# Mutations in a minibinder against a SnoaL-like domain-containing protein

The target is a SnoaL-like domain-containing protein from Oscillospiraceae.

Target sequence: MELGYDSFSSELPEDCLELLFQLGKEKGVDPLASIESEDYFCKLCASYSGPAEGRAAFFQTAIERDFKVMKEAPVWIQGSEWPFYRGKPMMFVGQLDTVVHWDGIASTVSFYVFWDWESGKVQTITQCD

Starting binder sequence: SSSMRVEFHILFGGKETTVIVENPKSVEEILDALAEGLSKVLPPLMEEIKKRLLERVRKLFEQ

Backbone model:
Amino acid sequence: MELGYDSFSSELPEDCLELLFQLGKEKGVDPLASIESEDYFCKLCASYSGPAEGRAAFFQTAIERDFKVMKEAPVWIQGSEWPFYRGKPMMFVGQLDTVVHWDGIASTVSFYVFWDWESGKVQTITQCD
Amino acid sequence: SSSMRVEFHILFGGKETTVIVENPKSVEEILDALAEGLSKVLPPLMEEIKKRLLERVRKLFEQ
């Protein structure tokens, strides 16, 4: 019974990872986006003990429950950077995309606003292309 | 001569608007336009978010 949490916390099983990537895609959730995201999803994978055919629904429910959005999911320009607070994902509030055209050449800086209801903390993620 | 166009695509709580500033003469012109646009989509309870976004955008346009 030495199938300890130490080895689990460093790796997502490949079949779990493939499924989580597919399920998170439309919501802008990436299980490998950060150490905090990997830890959350490793624990999620370890917590499922049901039959194989129920696993997708279990993951989908957890993603919908925990990666909260006010209305629409973030549209990341550099890939997901969904922030966490105290081990839980923060709620997505909205985004501001700034496109600057300088002599016909465009660049984008996008700001993504997240909120933790319990603490009142606000975090803004910035991406550039 | 040089030309500059700034587009803000603002999406909050299912509301969205676009603000365009052509050849702004100052950072304050850009920020004033953004502030007006943010007020259209952000309820008064989210005034702190508006202030934080304006400050972040100011940093983009100042040295």

All structures and outcomes described here are model predictions, untested by experiment.

## Round 1: M4->I/F12->I

Swap in M4->I/F12->I and predicted binding ends up weaker, so the starting design remains the baseline, the design on which the next mutation is made. Both positions lie in the binder's first strand. M4 rests against target V100 and W102, whereas I4 keeps only W102. F12 covers target V93, G94, Q95 and V113, whereas I12 keeps only G94. Branched isoleucine seems to lack the reach, although neither mutation is tested alone.

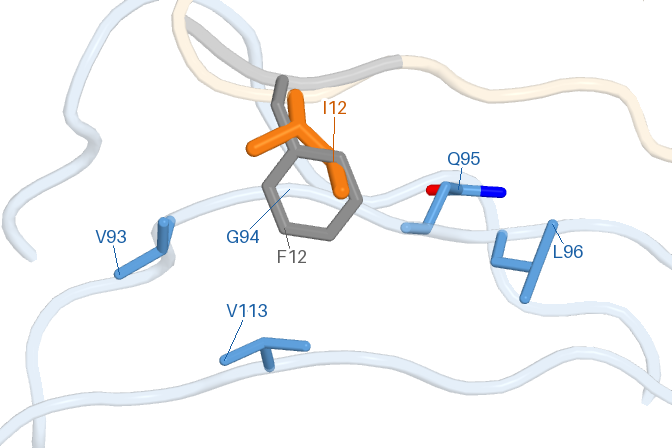
F12->I, with the old side chain in gray, the new one in orange, and target V93, G94, Q95, L96 and V113 in blue. In every panel, a dashed line is a polar contact in that particular model; a bond that most other predictions lack is treated as absent in the text.

## Round 2: I10->M

According to the model, I10->M likely enhances binding, and it enters the baseline. Both residues at this first-strand position only graze target Q95 and L96. Elsewhere, binder L11 gains contact with target E72 and binder I49 with target V122, while binder H9 loses its packing against target D97. The benefit may be indirect, with flexible methionine letting the binder settle differently.

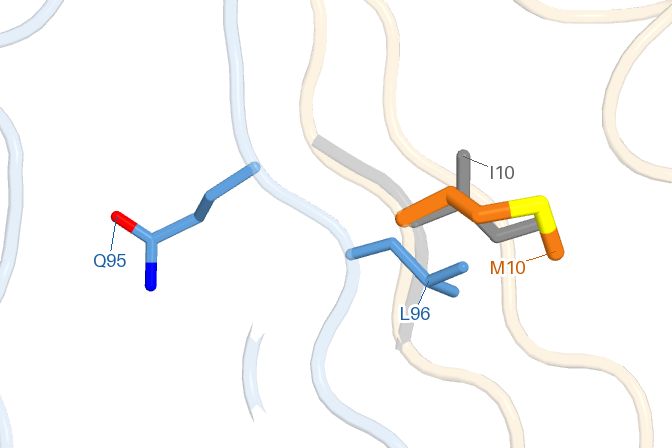
I10->M beside target Q95 and L96.

## Round 3: L11->F/V57->P

Relative to the baseline, L11->F/V57->P greatly weakens the modelled association and is dropped. First-strand position 11 keeps its backbone hydrogen bond with target Q95, but its packing shifts from target E72 to Q95. Position 57, in the second helix, trades target F111 for W117. Binder M46 also loses target M70 and V93, and binder I49 loses target V113. Proline, which lacks a backbone NH, may distort the helix, though its effect cannot be separated from that of L11->F.

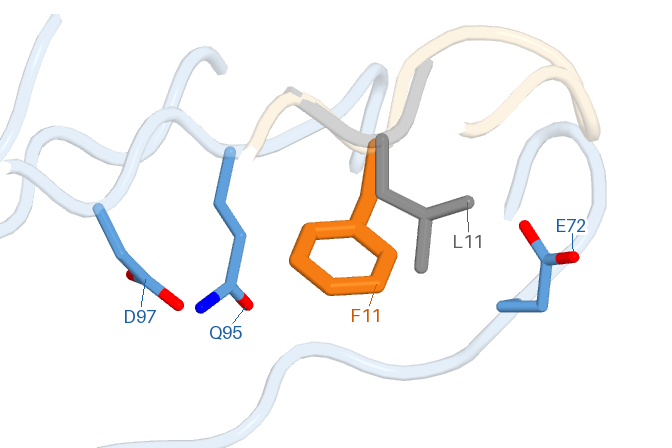
L11->F with target E72, Q95 and D97.

## Round 4: S3->P

For the S3->P variant, predicted binding stays about the same, and the baseline keeps serine. In the binder's N-terminal loop, S3 hydrogen-bonds through its backbone to target D103, while P3 only brushes target H101, W102 and D103. Binder S2 gains a backbone hydrogen bond to target W102, which may offset the loss.

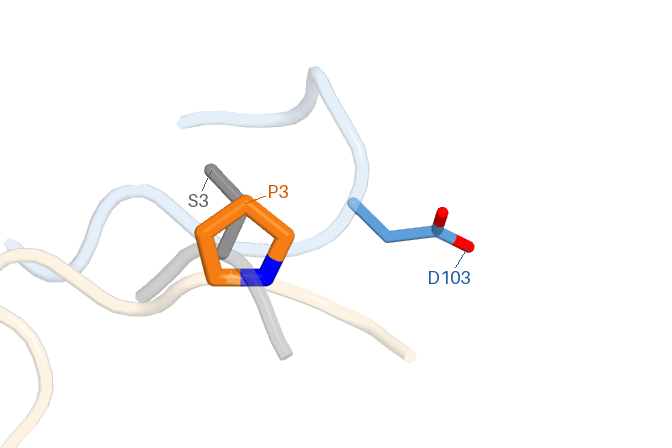
S3->P near target D103.

## Round 5: L34->A

Taken on its own, L34->A appears binding-neutral in the model and is not retained. L34 reaches from the binder's first helix to target L96, whereas alanine makes no lasting contact. Binder M10 now meets target L96, possibly compensating, and binder V57 loses target F111. The leucine contact seems dispensable in this setting.

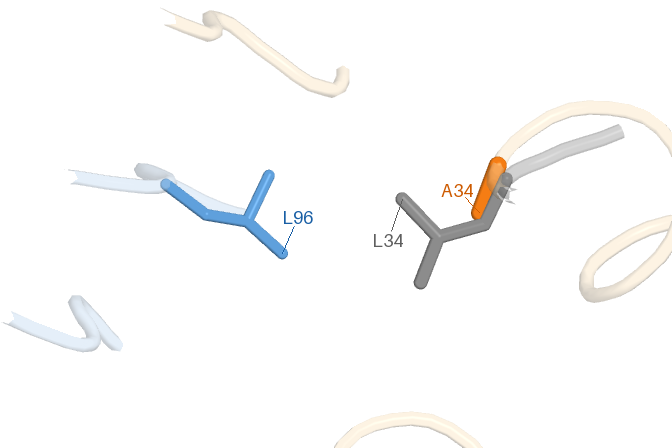
L34->A with target L96.

## Round 6: G13->E

Swap in G13->E and the design ends up a far weaker predicted binder, so glycine stays. G13, in the loop after the first strand, forms a backbone hydrogen bond with target V93. Glutamate loses that bond and only skims target M70 and K71, and binder R56 loses a hydrogen bond to the backbone of target T124. A carboxylate is probably poorly suited to the nonpolar surface of target M70 and V93.

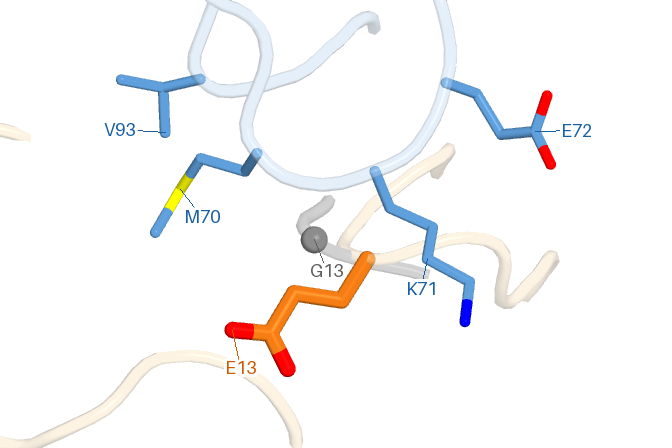
G13->E with target M70, K71, E72 and V93.

## Round 7: K15->E

From what the model says, K15->E likely diminishes binding, and the baseline is unchanged. Neither residue at this second-strand position touches the target consistently, so contacts do not explain the result. The charge reversal might be unfavorable at longer range, since the target sequence is acidic overall.

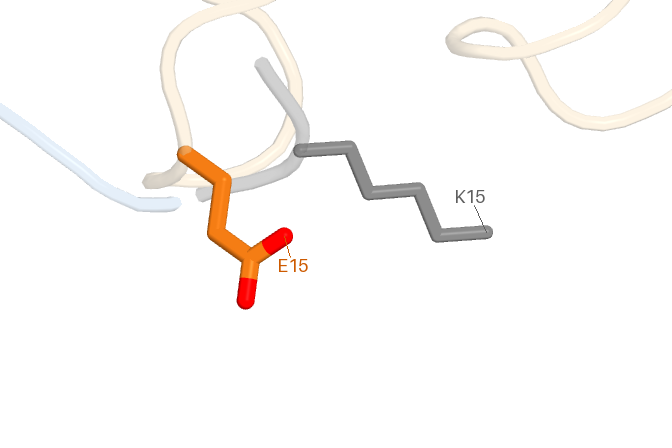
K15->E, with the old binder laid onto the new pose and no target residue close enough to draw.

## Round 8: F12->N

Compared with the baseline, F12->N sharply weakens the predicted association and is discarded. The F12 ring spans target V93, G94, Q95, L96 and V113, while the small, polar asparagine makes only glancing contact with target M70, V93 and G94. The hydrogen bonds from binder G13 and R56 to the target backbone at V93 and T124 also disappear. Consistent with round 1, a large hydrophobic ring seems to anchor this end of the strand.

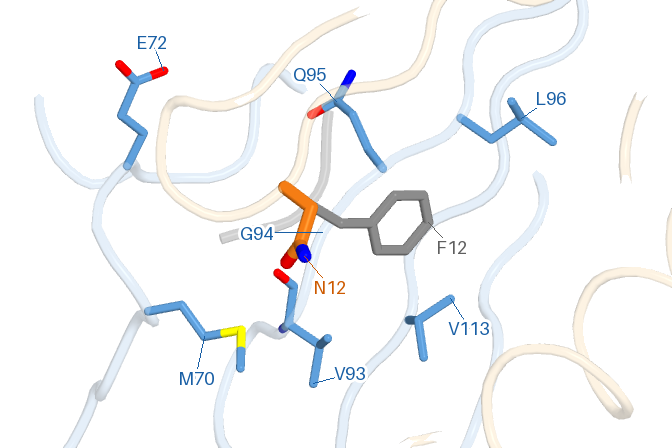
F12->N with target M70, E72, V93, G94, Q95, L96 and V113.

## Round 9: G13->F

For the G13->F variant, binding is predicted to improve, and the mutation joins I10->M in the baseline. F13 preserves the backbone hydrogen bond with target V93 and lays its ring against target M70 and V93. Binder M46 gives up those same residues and binder F12 releases target V93, while binder L60 gains target F111. Unlike glutamate, phenylalanine can cover this nonpolar patch with the backbone pairing intact, which plausibly explains the gain.

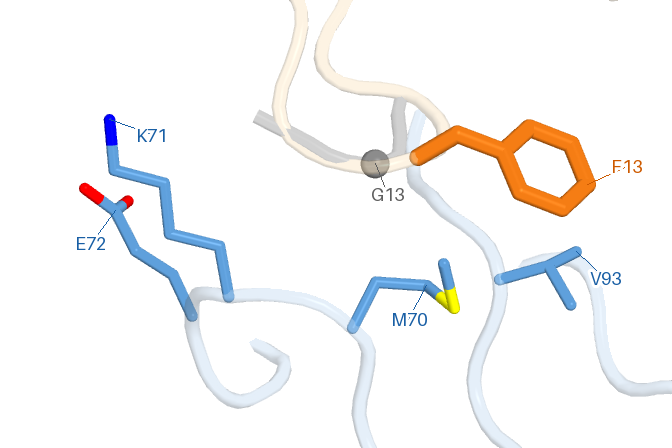
G13->F with target M70, K71, E72 and V93.

## Round 10: F13->A/R56->K

Taken as a pair, F13->A/R56->K appears to disfavor binding in the model and is not kept. A13 retains the backbone bond and touches target M70, but no longer packs against target V93, which binder F12 and M46 contact again. In the second helix, K56 still lies against target F111 and T124 but lacks arginine's hydrogen bond to target T126. Either loss could account for the decline.

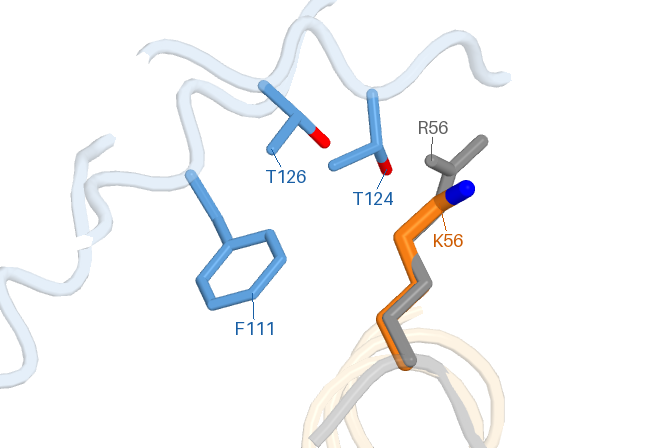
R56->K with target F111, T124 and T126.

## Round 11: R56->Y/V57->A

Swap in R56->Y/V57->A and computed binding ends up far weaker, leaving the baseline as it is. Both original helix residues contact target F111, and R56 also touches target T124 and hydrogen-bonds to target T126. The model cannot place the variant reliably, so its contacts are unknown. Disruption of this helix face is a reasonable inference, but neither mutation can be singled out.

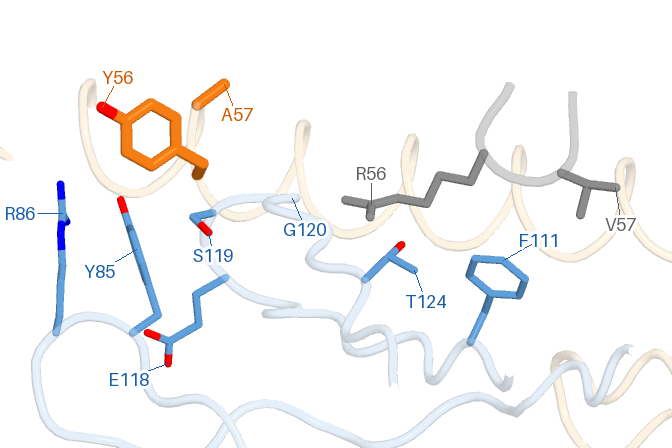
R56->Y/V57->A laid onto the earlier design's pose, with target residues including Y85, R86, F111 and T124.

## Round 12: E16->D

The model indicates that E16->D likely diminishes binding, so glutamate is retained. In the binder's second strand, E16 sits near the similarly charged target E72. The shorter aspartate has no persistent target contact, and binder F12 regains target V93. Easing a charge repulsion would ordinarily help, so these contacts leave the result unexplained.

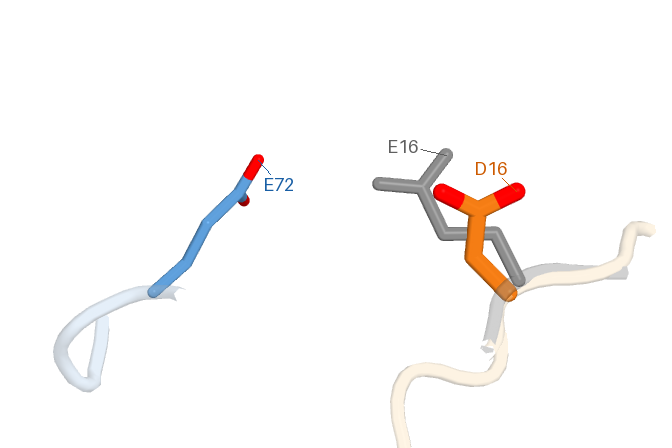
E16->D with target E72.

## Round 13: S1->N

Relative to the baseline, S1->N leaves the predicted association essentially unaltered and is not carried forward. Serine and asparagine both make only marginal contact with target D103, as might be expected of small polar residues at the binder's N-terminal tip.

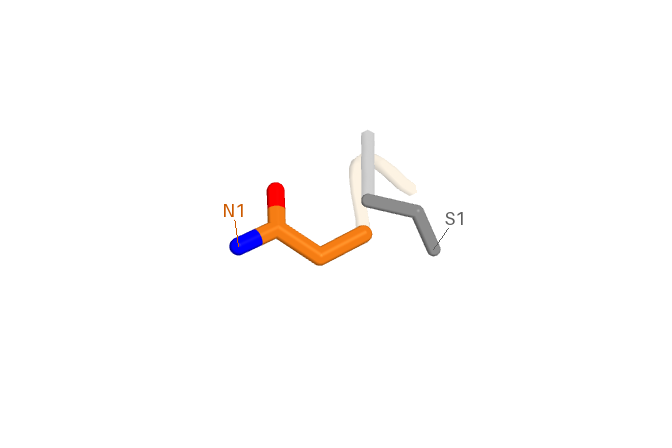
S1->N, with no target residue close enough to draw.

## Round 14: M4->R

For the M4->R variant, predicted binding deteriorates severely, and methionine stays. M4 lies against target V100 and W102, whereas the variant has no dependable modelled placement from which to read contacts. The likely difficulty is the cost of putting a charged group against these hydrophobic side chains.

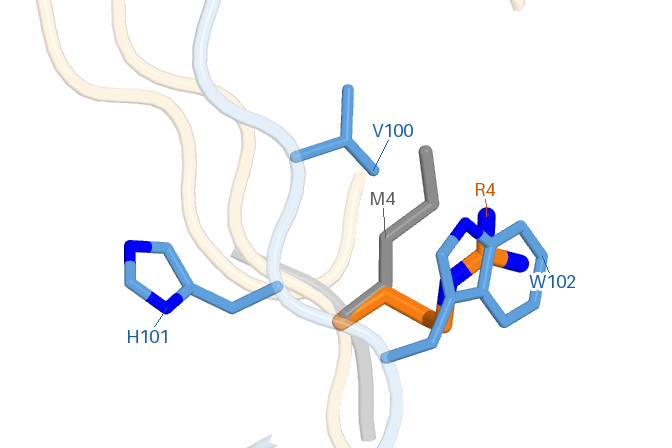
M4->R laid onto the earlier design's pose, with target V100, H101 and W102.

## Round 15: L34->W

On its own, L34->W appears to strongly disfavor modelled binding and is dropped. Tryptophan touches target L96, as leucine does. Binder M10 and L60 gain target L96 and T98, respectively, while binder L11 and V57 lose target E72 and F111. Since alanine is tolerated in round 5, excess bulk may be the problem, with the indole displacing neighboring side chains.

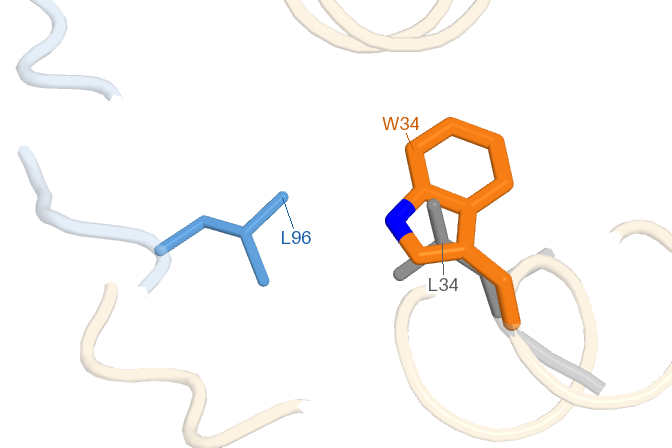
L34->W with target L96.

## Round 16: L60->Y

Swap in L60->Y and the design is expected to bind far more weakly, so the baseline stands. Near the end of the second helix, L60 contacts target V109 and F111, but tyrosine keeps only V109. Its longer, flat ring and polar hydroxyl probably fit this hydrophobic surface less well.

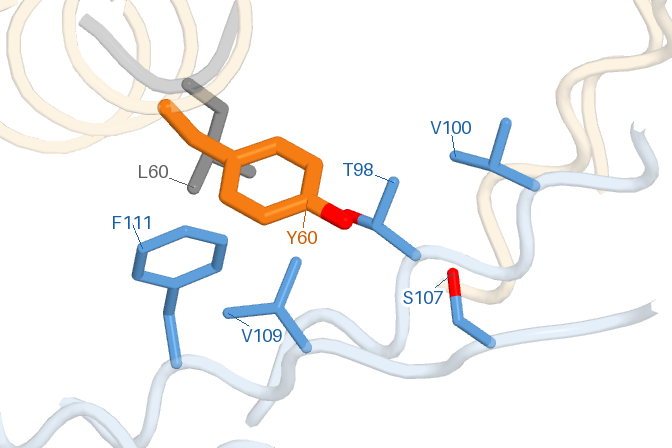
L60->Y with target T98, V100, S107, V109 and F111.

## Round 17: F13->I

According to the model, F13->I likely diminishes binding, and phenylalanine remains. Isoleucine keeps the contact with target M70 and the backbone bond with target V93, but loses the packing against V93. Binder F12 regains target V93, binder F61 gains target T98, and binder L60 loses target F111. The pattern at position 13 resembles that of alanine in round 10, suggesting that the ring's reach across the patch matters beyond hydrophobicity alone.

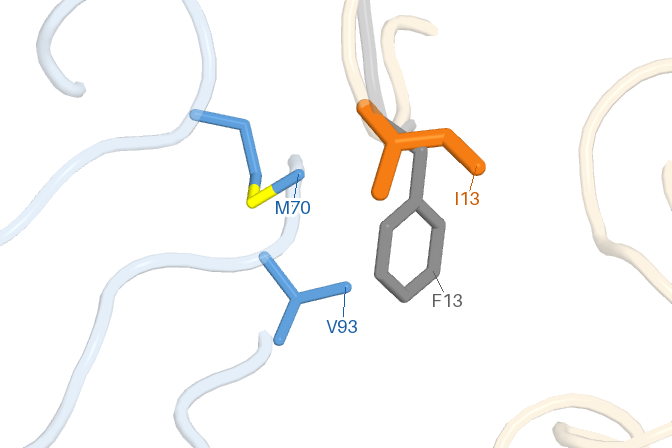
F13->I beside target M70 and V93.

## Round 18: L34->F

Against the baseline, L34->F greatly weakens the computed association and is discarded. The contact with target L96 survives, while binder V57 loses target F111. That loss also accompanies the neutral L34->A, so it is not a sufficient explanation. Crowding by an aromatic ring better fits all three substitutions at this position.

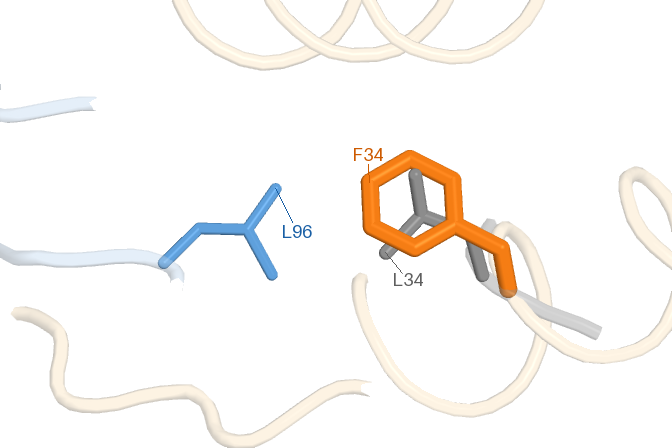
L34->F with target L96.

## Round 19: I49->V/R52->D

For the I49->V/R52->D variant, predicted binding improves, and both second-helix mutations enter the baseline. V49 keeps isoleucine's contact with target V113 and adds target V122. R52 leans on target V122 and hydrogen-bonds to its backbone, whereas D52 merely grazes target T124. Smaller side chains may let the helix sit more comfortably, but the contacts do not clearly explain the gain, and neither mutation is isolated.

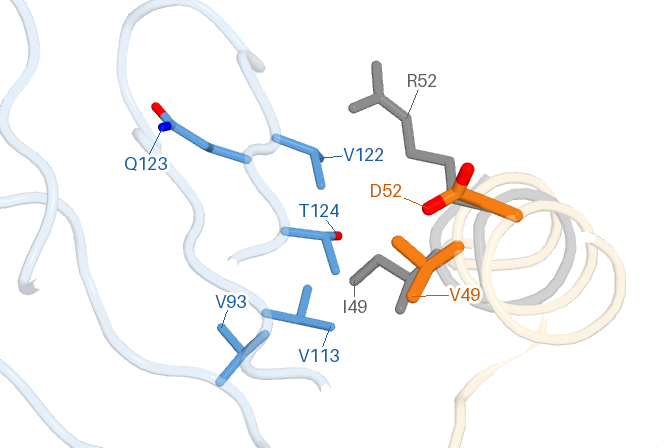
I49->V/R52->D with target V93, V113, V122, Q123 and T124.

## Final design: I10->M/G13->F/I49->V/R52->D

The best design combines the mutations from rounds 2, 9 and 19. It is predicted to bind far better than the starting design, and its interface is modelled with confidence.

Final binder sequence: SSSMRVEFHMLFFGKETTVIVENPKSVEEILDALAEGLSKVLPPLMEEVKKDLLERVRKLFEQ

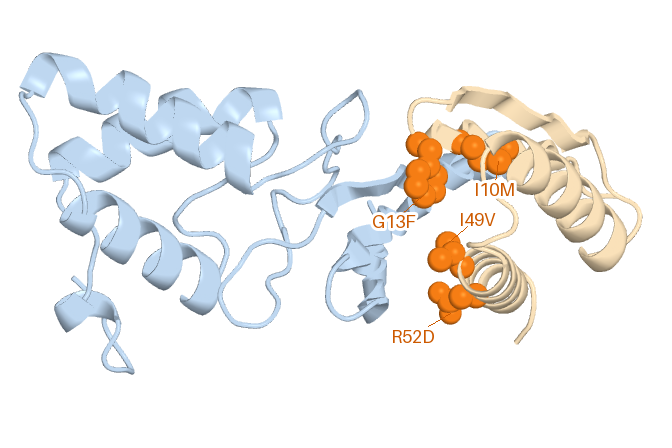
The whole final complex, with the target in pale blue, the binder in pale orange and the side chains of I10->M/G13->F/I49->V/R52->D as orange spheres.

## What this target wants from a binder

The predictions favor a binder strand paired along the target's strand, with binder positions 3, 5, 7, 9, 11 and 13 making backbone hydrogen bonds to target D103, H101, V99, D97, Q95 and V93. Hydrophobic side chains flank this pairing: methionine at 4 against target W102, phenylalanine at 12 over target G94, Q95, L96 and V113, and phenylalanine at 13 over target M70 and V93. Methionine is preferred to isoleucine at binder position 10, apparently for indirect reasons.

The binder's second helix covers the adjoining surface with aliphatic residues at 49, 53, 57 and 60, the last three meeting target F111. Binder R56 adds packing and a hydrogen bond to target T126, and binder V49 and D52 are favored as a pair. In the first helix, position 34 accepts leucine or alanine.

On the binder, the predictions argue most strongly against arginine at 4, asparagine at 12, glutamate at 13, aromatic rings at 34, tyrosine at 60, and the pairs L11->F/V57->P and R56->Y/V57->A. They also favor keeping binder K15 and E16, even though neither packs against the target.